# Nanobody swaps against a bacterial core-binding (CB) domain-containing protein

Target, a bacterial core-binding (CB) domain-containing protein: MKDYYEKSIRALQLAGMSERTQECYTRAVRLLVDFYKKTPDQISEPELEDYFLHRRNTDKWSAATLRIAYSGIKFFFVNVLQRYCQLNCVNSLSLQLLPKRQILSHFSKRV

Starting nanobody binder, numbered sequentially along the chain: DVQLVESGGGLVQPGGSLRLSCAASESDISKHSMAWYRQGPGEQRELVAVIFRDGTTRYADSVKGRFTISRDNAKNMVYLLMSNLRPEDTAVYYCNRYYQGPWGQGTQVTVSS

Here is the predicted structure of the unmutated complex.
């Protein structure tokens, strides 16, 4: 049984990432672990796709939030787990997000 | 931010038992996988047990069958019941969200005859 958090922080620091990026990327992986209730090395590429679709379509995450989550999870899988080819293939237009107009309208109504 | 306070450590004889407690004060732990870690003298911190959001648990091989992680979401508490303790279980024990630092102060467990 493994916990990859410290390896993740080390990899992010070696890549020159800011403290804010380290916080955002590690949070993205933690939320993924909490979603599937698995260690991150046991999460499949189909489960990753379903995860982003759920966060987009059910939890209504913003385009910006989804891009940060995608970047953080991709960084982890590529640089810590060394699993890269399938995630790169899935990072296509399917992660193109809600129209900007819809998102802006939603934020405007909060004020 | 979640603040977590570990307690329940102490000095016990080999074969003894202890129950560690982890109190969360600022956020709802039911939304998170929670874990116990330990760090022995001169050793790296190691994952001891995890309880996932659905109640599923996993244990390090060195403690399997002797330790039990549990939680009470209504009280916002996580527990570690340690049974049949051995001198090699001597460590500072930490509670945290799984896949996270930073760490609290922990609670010292000392198993000595």
């Amino acid at each position: 049984m493994k916990d990859y958090y410290e390896k993740s922080i080390r990899a992010l620091q070696l890549a020159g990432m800011s403290e804010r990026t380290q916080e955002c990327y590690t949070r993205a992986v933690r939320l993924l672990v909490d979603f599937y209730k698995k260690t991150p090395d046991q999460i499949s590429e189909p489960e990753l796709e379903d995860y982003f679709l759920h966060r987009r379509n059910t939890d209504k995450w913003s385009a910006a939030t989804l891009r940060i989550a995608y970047s953080g999870i991709k960084f982890f899988f590529v640089n810590v787990l060394q699993r890269y080819c399938q995630l790169n293939c899935v990072n296509s237009l399917s992660l193109q997000l809600l129209p900007k107009r819809q998102i802006l309208s939603h934020f405007s109504k909060r004020v | 931010d979640v603040q977590l306070v570990e307690s329940g450590g102490g000095l016990v004889q080999p074969g003894g038992s202890l129950r560690l407690s982890c109190a969360a004060s600022e956020s709802d732990i039911s939304k998170h996988s929670m874990a116990w870690y330990r760090q022995g003298p001169g050793e790296q911190r190691e994952l001891v047990a995890v309880i996932f959001r659905d109640g599923t648990t996993r244990y390090a091989d060195s403690v399997k069958g002797r330790f039990t992680i549990s939680r009470d979401n209504a009280k916002n508490m996580v527990y570690l019941l340690m049974s049949n303790l051995r001198p090699e279980d001597t460590a500072v024990y930490y509670c945290n969200r799984y896949y996270q630092g930073p760490w609290g102060q922990g609670t010292q467990v000392t198993v000595s005859s």

All structures and outcomes here come from computed predictions, and none has been measured.

## 1. D54P

The binder's D54, in CDR2, rests against the target's K37. What happens when it becomes proline?

Prediction: The mutant is inferior to the starting design by the score. It has no reliable pose on the target. Proline may distort the loop, and it removes a negative charge beside a lysine.

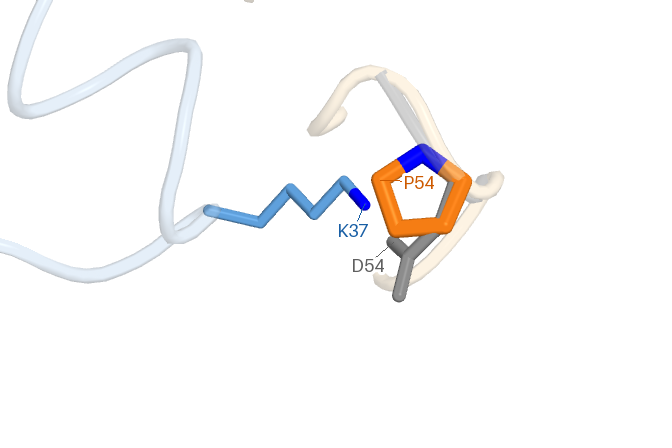
D54P is overlaid on the earlier pose near target K37, with the old side chain gray, the new one orange and target residues blue. Only one of the repeated predictions is pictured each time, with dashes for its possible hydrogen bonds; the text counts only contacts that most of the models share.

## 2. Q100K

In CDR3, the binder's Q100 lies against target R30 and hydrogen-bonds to it. How does lysine fare here?

Prediction: By the score, lysine is inferior. The binder cannot be placed with confidence, possibly because the new positive charge repels R30.

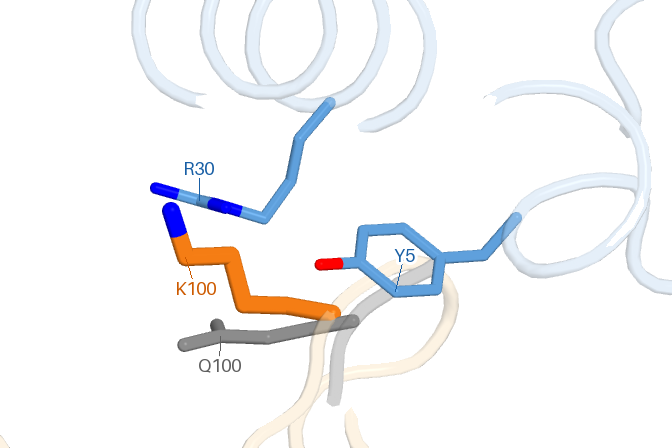
Q100K is overlaid on the earlier pose beside target Y5 and R30.

## 3. F52V

The ring of binder F52, in CDR2, leans on target K37. What does a swap to valine do?

Prediction: It gives an inferior design by the score, with an uncertain pose. Valine is probably too short to cover the lysine's hydrocarbon stem as a ring can.

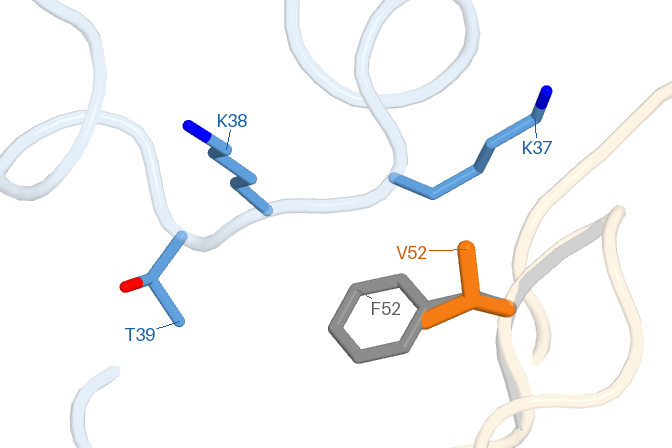
F52V is shown in the earlier pose with target K37, K38 and T39.

## 4. S33L, R53L and Y99N

Binder S33, in CDR1, hydrogen-bonds to target D34, which binder R53 only grazes. In CDR3, Y99 nestles among target Y4, Y5, T26, V29, R30 and F76 and hydrogen-bonds to S8. What follows from two leucines and an asparagine?

Prediction: The combination is inferior by the score. No dependable pose emerges. Losing the pocket-filling ring or the bond to D34 could be responsible, but the three effects cannot be separated.

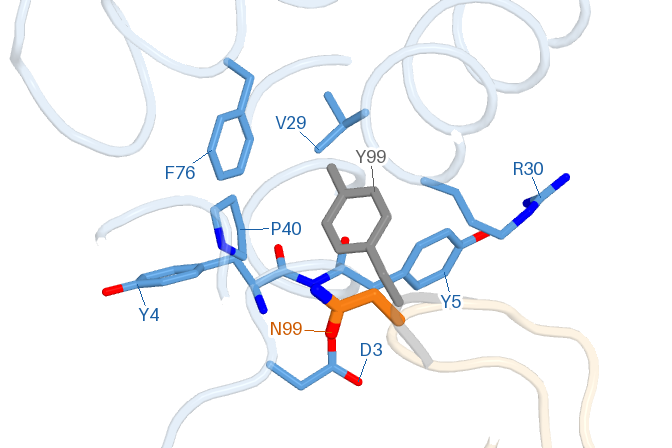
Y99N is overlaid on the earlier pose among target residues including Y4, Y5, V29, R30 and F76.

## 5. Y99D

Binder Y99 occupies a pocket between target helices, with R30 along one side. What if it alone changes, to aspartate?

Prediction: The score marks this mutant as inferior, and its placement is unresolved. Aspartate could in principle attract R30, but a small, charged group likely suits the pocket's aromatic and aliphatic walls poorly.

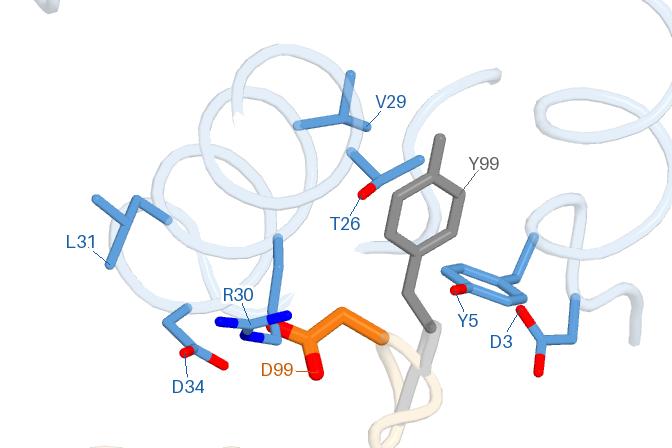
Y99D is shown in the earlier pose near target residues including Y5, T26, V29 and R30.

## 6. Y99W

How does tryptophan compare with binder Y99, which contacts that same pocket and hydrogen-bonds to target S8?

Prediction: Tryptophan is superior by the score, and this mutant becomes the best design so far. W99 keeps the contacts with target Y4, Y5, T26, V29, R30 and F76, trades the S8 hydrogen bond for packing, and bonds to R30 through its own backbone. The larger ring system probably fills the pocket more completely.

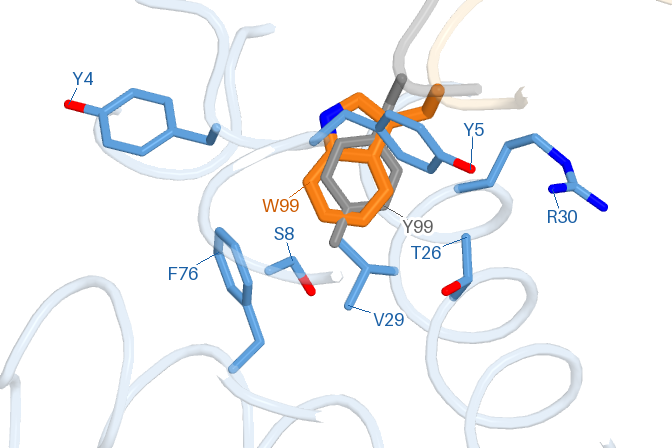
Y99W is shown among target Y4, Y5, S8, T26, V29, R30 and F76.

## 7. D54A, R58Y and W99Y

Binder D54 touches target K37, binder R58 hydrogen-bonds to that lysine's backbone, and W99 sits in the pocket. What comes of alanine, tyrosine and tyrosine in their places?

Prediction: This mutant is far inferior to the best design so far by the score. It lacks a trustworthy pose. Disturbing the K37 patch and the pocket together may explain the drop, though no single swap can be blamed.

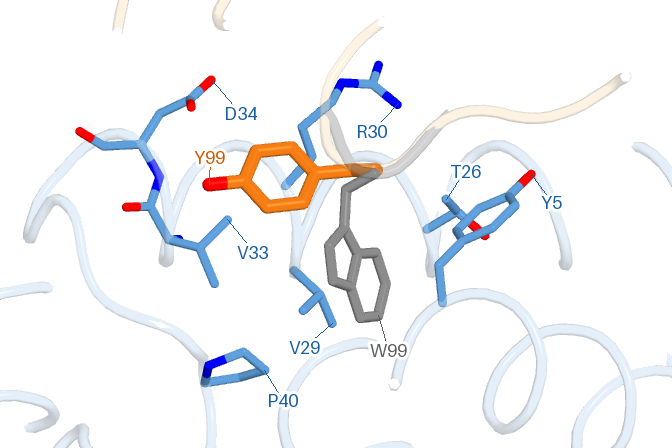
W99Y is overlaid on the earlier pose near target residues including Y5, T26, V29 and R30.

## 8. Q100V

With W99 in place, binder Q100 only brushes target Y5 and R30. What is the effect of valine?

Prediction: The result is inferior by the score. V100 settles against R30, and binder L47 gains contact with target D3, so the contacts do not explain the decline.

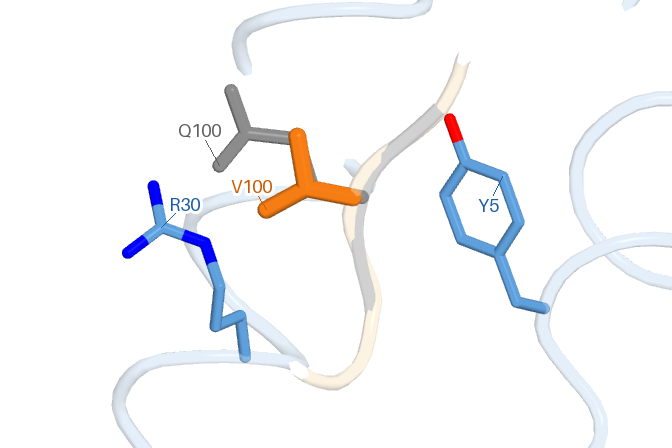
Q100V is shown beside target Y5 and R30.

## 9. F52W

Binder F52 still rests on target K37. How does the design respond to tryptophan here?

Prediction: Superior by the score, F52W joins Y99W in the best design so far. W52 spreads across target D34, K37 and K38 and hydrogen-bonds to D34 and the backbone of V33, although binder W99 loses its packing against S8. The likely advantage is that indole offers both a broader face and an NH donor, which phenylalanine lacks.

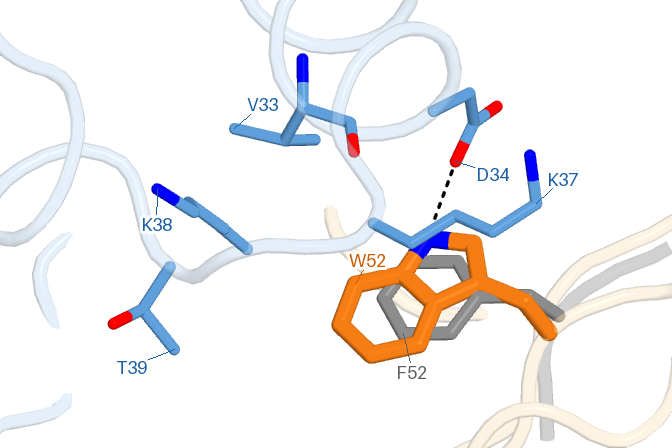
F52W is shown with target V33, D34, K37, K38 and T39.

## 10. Y59M, Q100Y and G101P

Binder Y59 grazes target M1, binder Q100 skims target Y5 and R30, and the backbone of binder G101 hydrogen-bonds to Y5. What do methionine, tyrosine and proline do together?

Prediction: By the score the trio is far superior, and all three swaps are carried forward. Y100 lies against R30 and P101 against Y5, while M59 hardly reaches M1. Binder R45 gains a salt bridge to target D3, and binder R58 a hydrogen bond to target Q42. Tyrosine may give the arginine a flat surface while proline stiffens CDR3, but the gain belongs to the set.

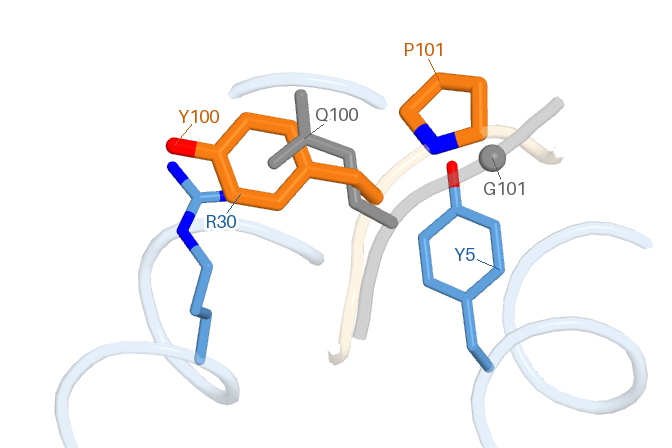
Q100Y and G101P are shown beside target Y5 and R30.

## 11. R58Y, M59W and P102W

Binder R58 contacts target M1 and Q42 and hydrogen-bonds to T39 and Q42. Binder M59 and P102 have only glancing contact with target M1 and Y5, respectively. What if all three become aromatic?

Prediction: The design turns out far inferior by the score. Y58 touches M1 and T39 without the hydrogen bonds, and neither tryptophan finds a lasting contact. Binder L47 and A60 lose their packing against M1. Binder R97 approaches the like-charged target R30, though binder R45 gains a salt bridge to target E6. Lost polar bonds and added bulk may together unsettle the region around M1.

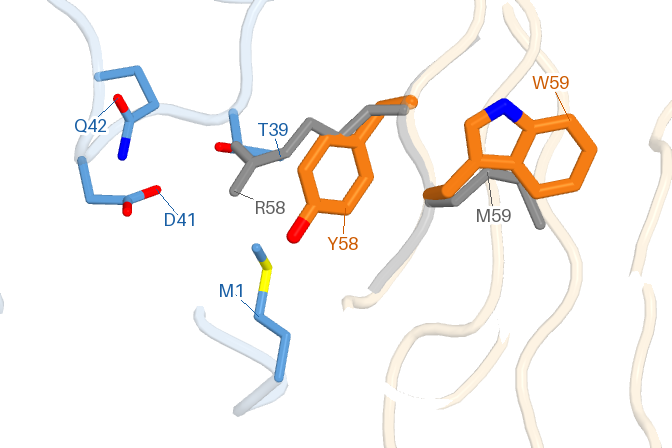
R58Y and M59W are shown with target M1, T39, D41 and Q42.

## 12. Y100W

Binder Y100 lies along target R30. How does tryptophan do in its place?

Prediction: Tryptophan here is far inferior by the score. W100 still meets R30, but binder W52 loses its hydrogen bond to target D34, and binder R45 switches its salt bridge from target D3 to E6. These distant changes suggest that the bulkier ring shifts the whole binder.

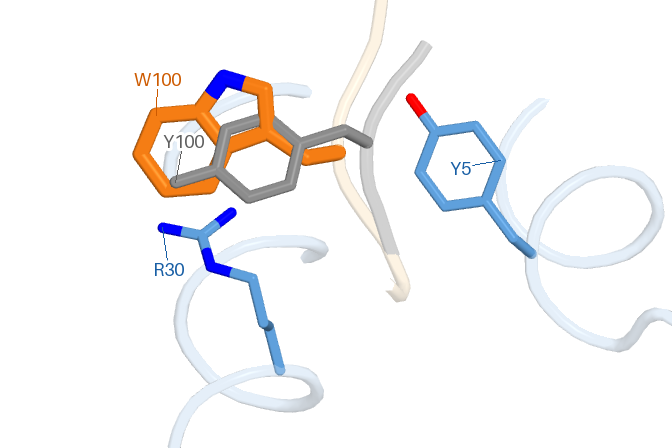
Y100W is shown next to target Y5 and R30.

## 13. S33G

Binder S33 hydrogen-bonds to target D34. What happens with glycine?

Prediction: An inferior design results, by the score. G33 makes no consistent target contact, and binder W52 loses both its bond and its packing with D34, while binder R45 gains a salt bridge to target E6. Serine may hold D34 where the tryptophan can engage it.

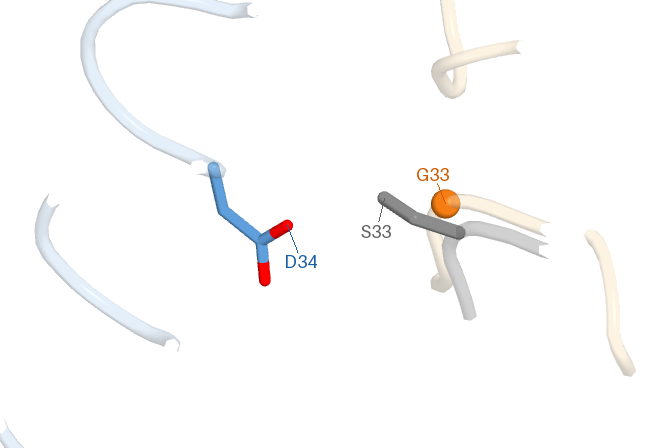
S33G is shown beside target D34.

## 14. W52E

Binder W52 covers target D34, K37 and K38, with hydrogen bonds to D34 and the V33 backbone. How does glutamate fare beside the two lysines?

Prediction: It is far inferior by the score, and no convincing pose is found. Any attraction to the lysines probably cannot repay the loss of the ring and its donor, and D34 may repel the new acid.

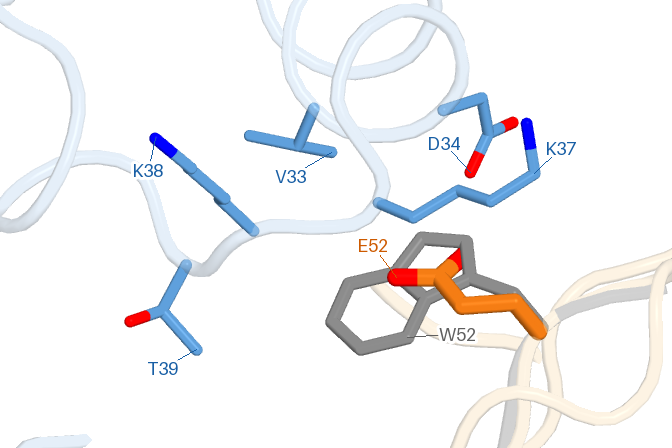
W52E is overlaid on the earlier pose with target V33, D34, K37, K38 and T39.

## 15. Y100D

Binder Y100 presses against the positively charged target R30. What does a negatively charged aspartate bring?

Prediction: Judged by the score, the mutant is inferior. D100 forms a salt bridge with R30, but binder W99 loses its backbone bond to that arginine, and binder R45 its salt bridge to target D3. The new charge pair seems to be worth less than the arrangement it replaces.

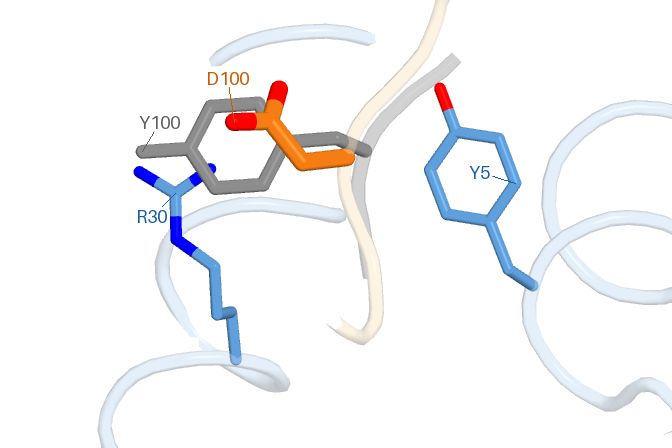
Y100D is shown with target Y5 and R30.

## 16. W52F, D54E and W99Y

Binder W52 engages target V33, D34, K37 and K38, binder D54 forms a salt bridge with K37, and W99 fills the pocket lined by target F76. What is the effect of three conservative swaps?

Prediction: Together they are far inferior by the score. F52 touches target K37, K38 and T39 without hydrogen bonds, E54 touches K37 without the salt bridge, and Y99 bonds to target S8 but loses F76. Elsewhere, binder H32 gains a bond to D34 and binder Y37 loses its packing against target D3, among other shifts. Several small losses plausibly add up.

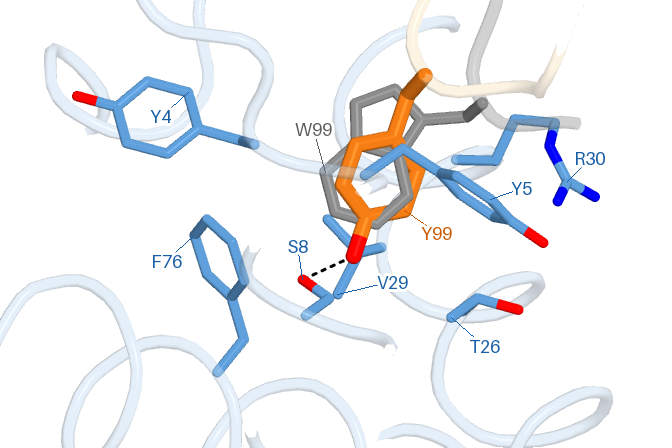
W99Y is shown among target Y4, Y5, S8, T26, V29, R30 and F76.

## 17. W99Y

In the best design so far, binder W99 contacts target Y4, Y5, S8, T26, V29, R30 and F76. What if only this position returns to tyrosine?

Prediction: Tyrosine is inferior by the score. It keeps the backbone bond to R30 but no longer packs against S8 or F76, and binder R97 sits close to the like-charged R30. The smaller ring likely fills the pocket less well. The drop is milder than in mutant 16, suggesting that the CDR2 swaps there carry a cost too.

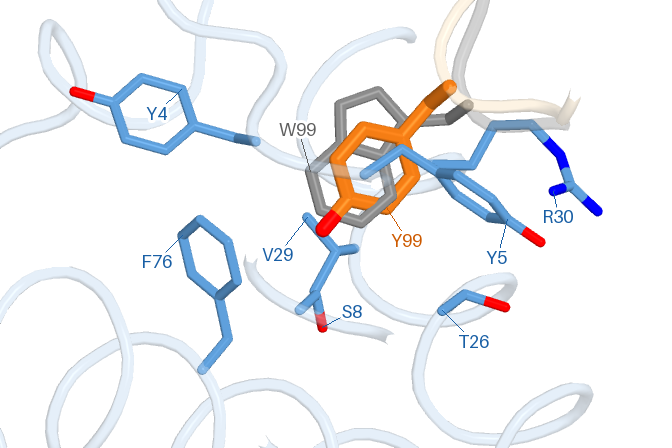
The single W99Y swap is shown with target Y4, Y5, S8, T26, V29, R30 and F76.

## 18. W52D

Binder W52 lies across target D34, K37 and K38 and bonds to D34 and the V33 backbone. How does aspartate compare?

Prediction: The score rates it far inferior, and its position on the target is uncertain. Like glutamate, it probably suffers from offering no broad face or donor while putting negative charge near D34.

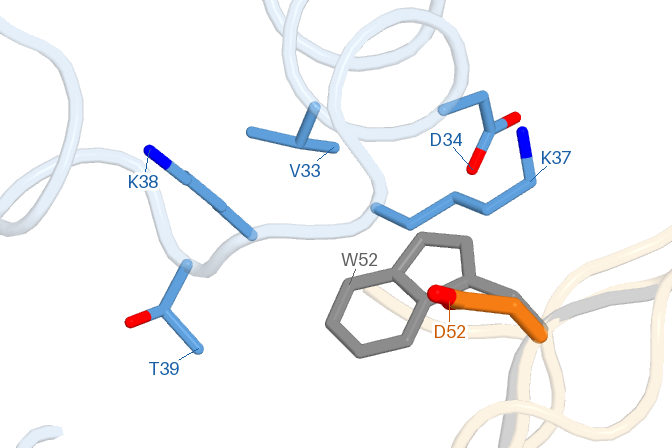
W52D is overlaid on the earlier pose near target V33, D34, K37, K38 and T39.

## What does this target want from a binder?

The best design overall is mutant 10, which carries F52W, Y59M, Y99W, Q100Y and G101P. It is far superior to the start by the score, and its interface is predicted with confidence.

Final sequence: DVQLVESGGGLVQPGGSLRLSCAASESDISKHSMAWYRQGPGEQRELVAVIWRDGTTRMADSVKGRFTISRDNAKNMVYLLMSNLRPEDTAVYYCNRYWYPPWGQGTQVTVSS

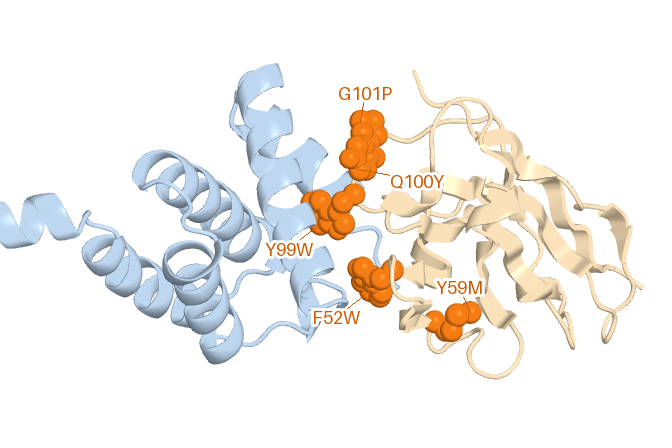
The final complex is shown with the target pale blue, the binder pale orange and side chains that differ from the start as orange spheres.

The predictions favor two tryptophan anchors on the binder, each supported by single swaps. W99 fills the pocket formed by target Y4, Y5, S8, T26, V29, R30 and F76. W52 combines packing and hydrogen bonding at target V33, D34, K37 and K38, apparently helped by the small hydroxyl side chain of binder S33.

Around these anchors, they favor binder Y100 against target R30 and binder P101 against target Y5, although those arrive together with M59 and their shares of the gain are unknown. The modelled interface also uses charged binder residues: D54 pairs with target K37, R45 pairs with target D3, and R58 bonds to target T39 and Q42.

They disfavor smaller or acidic side chains at binder positions 52 and 99, glycine at 33, proline at 54, and the combined aromatic swaps at 58, 59 and 102. Position 100 is selective: lysine and valine trail glutamine, while aspartate and especially tryptophan trail tyrosine. Beside this target's lysines and arginine, the predictions prefer a well-fitted ring at 52, 99 and 100 to a simple opposite charge.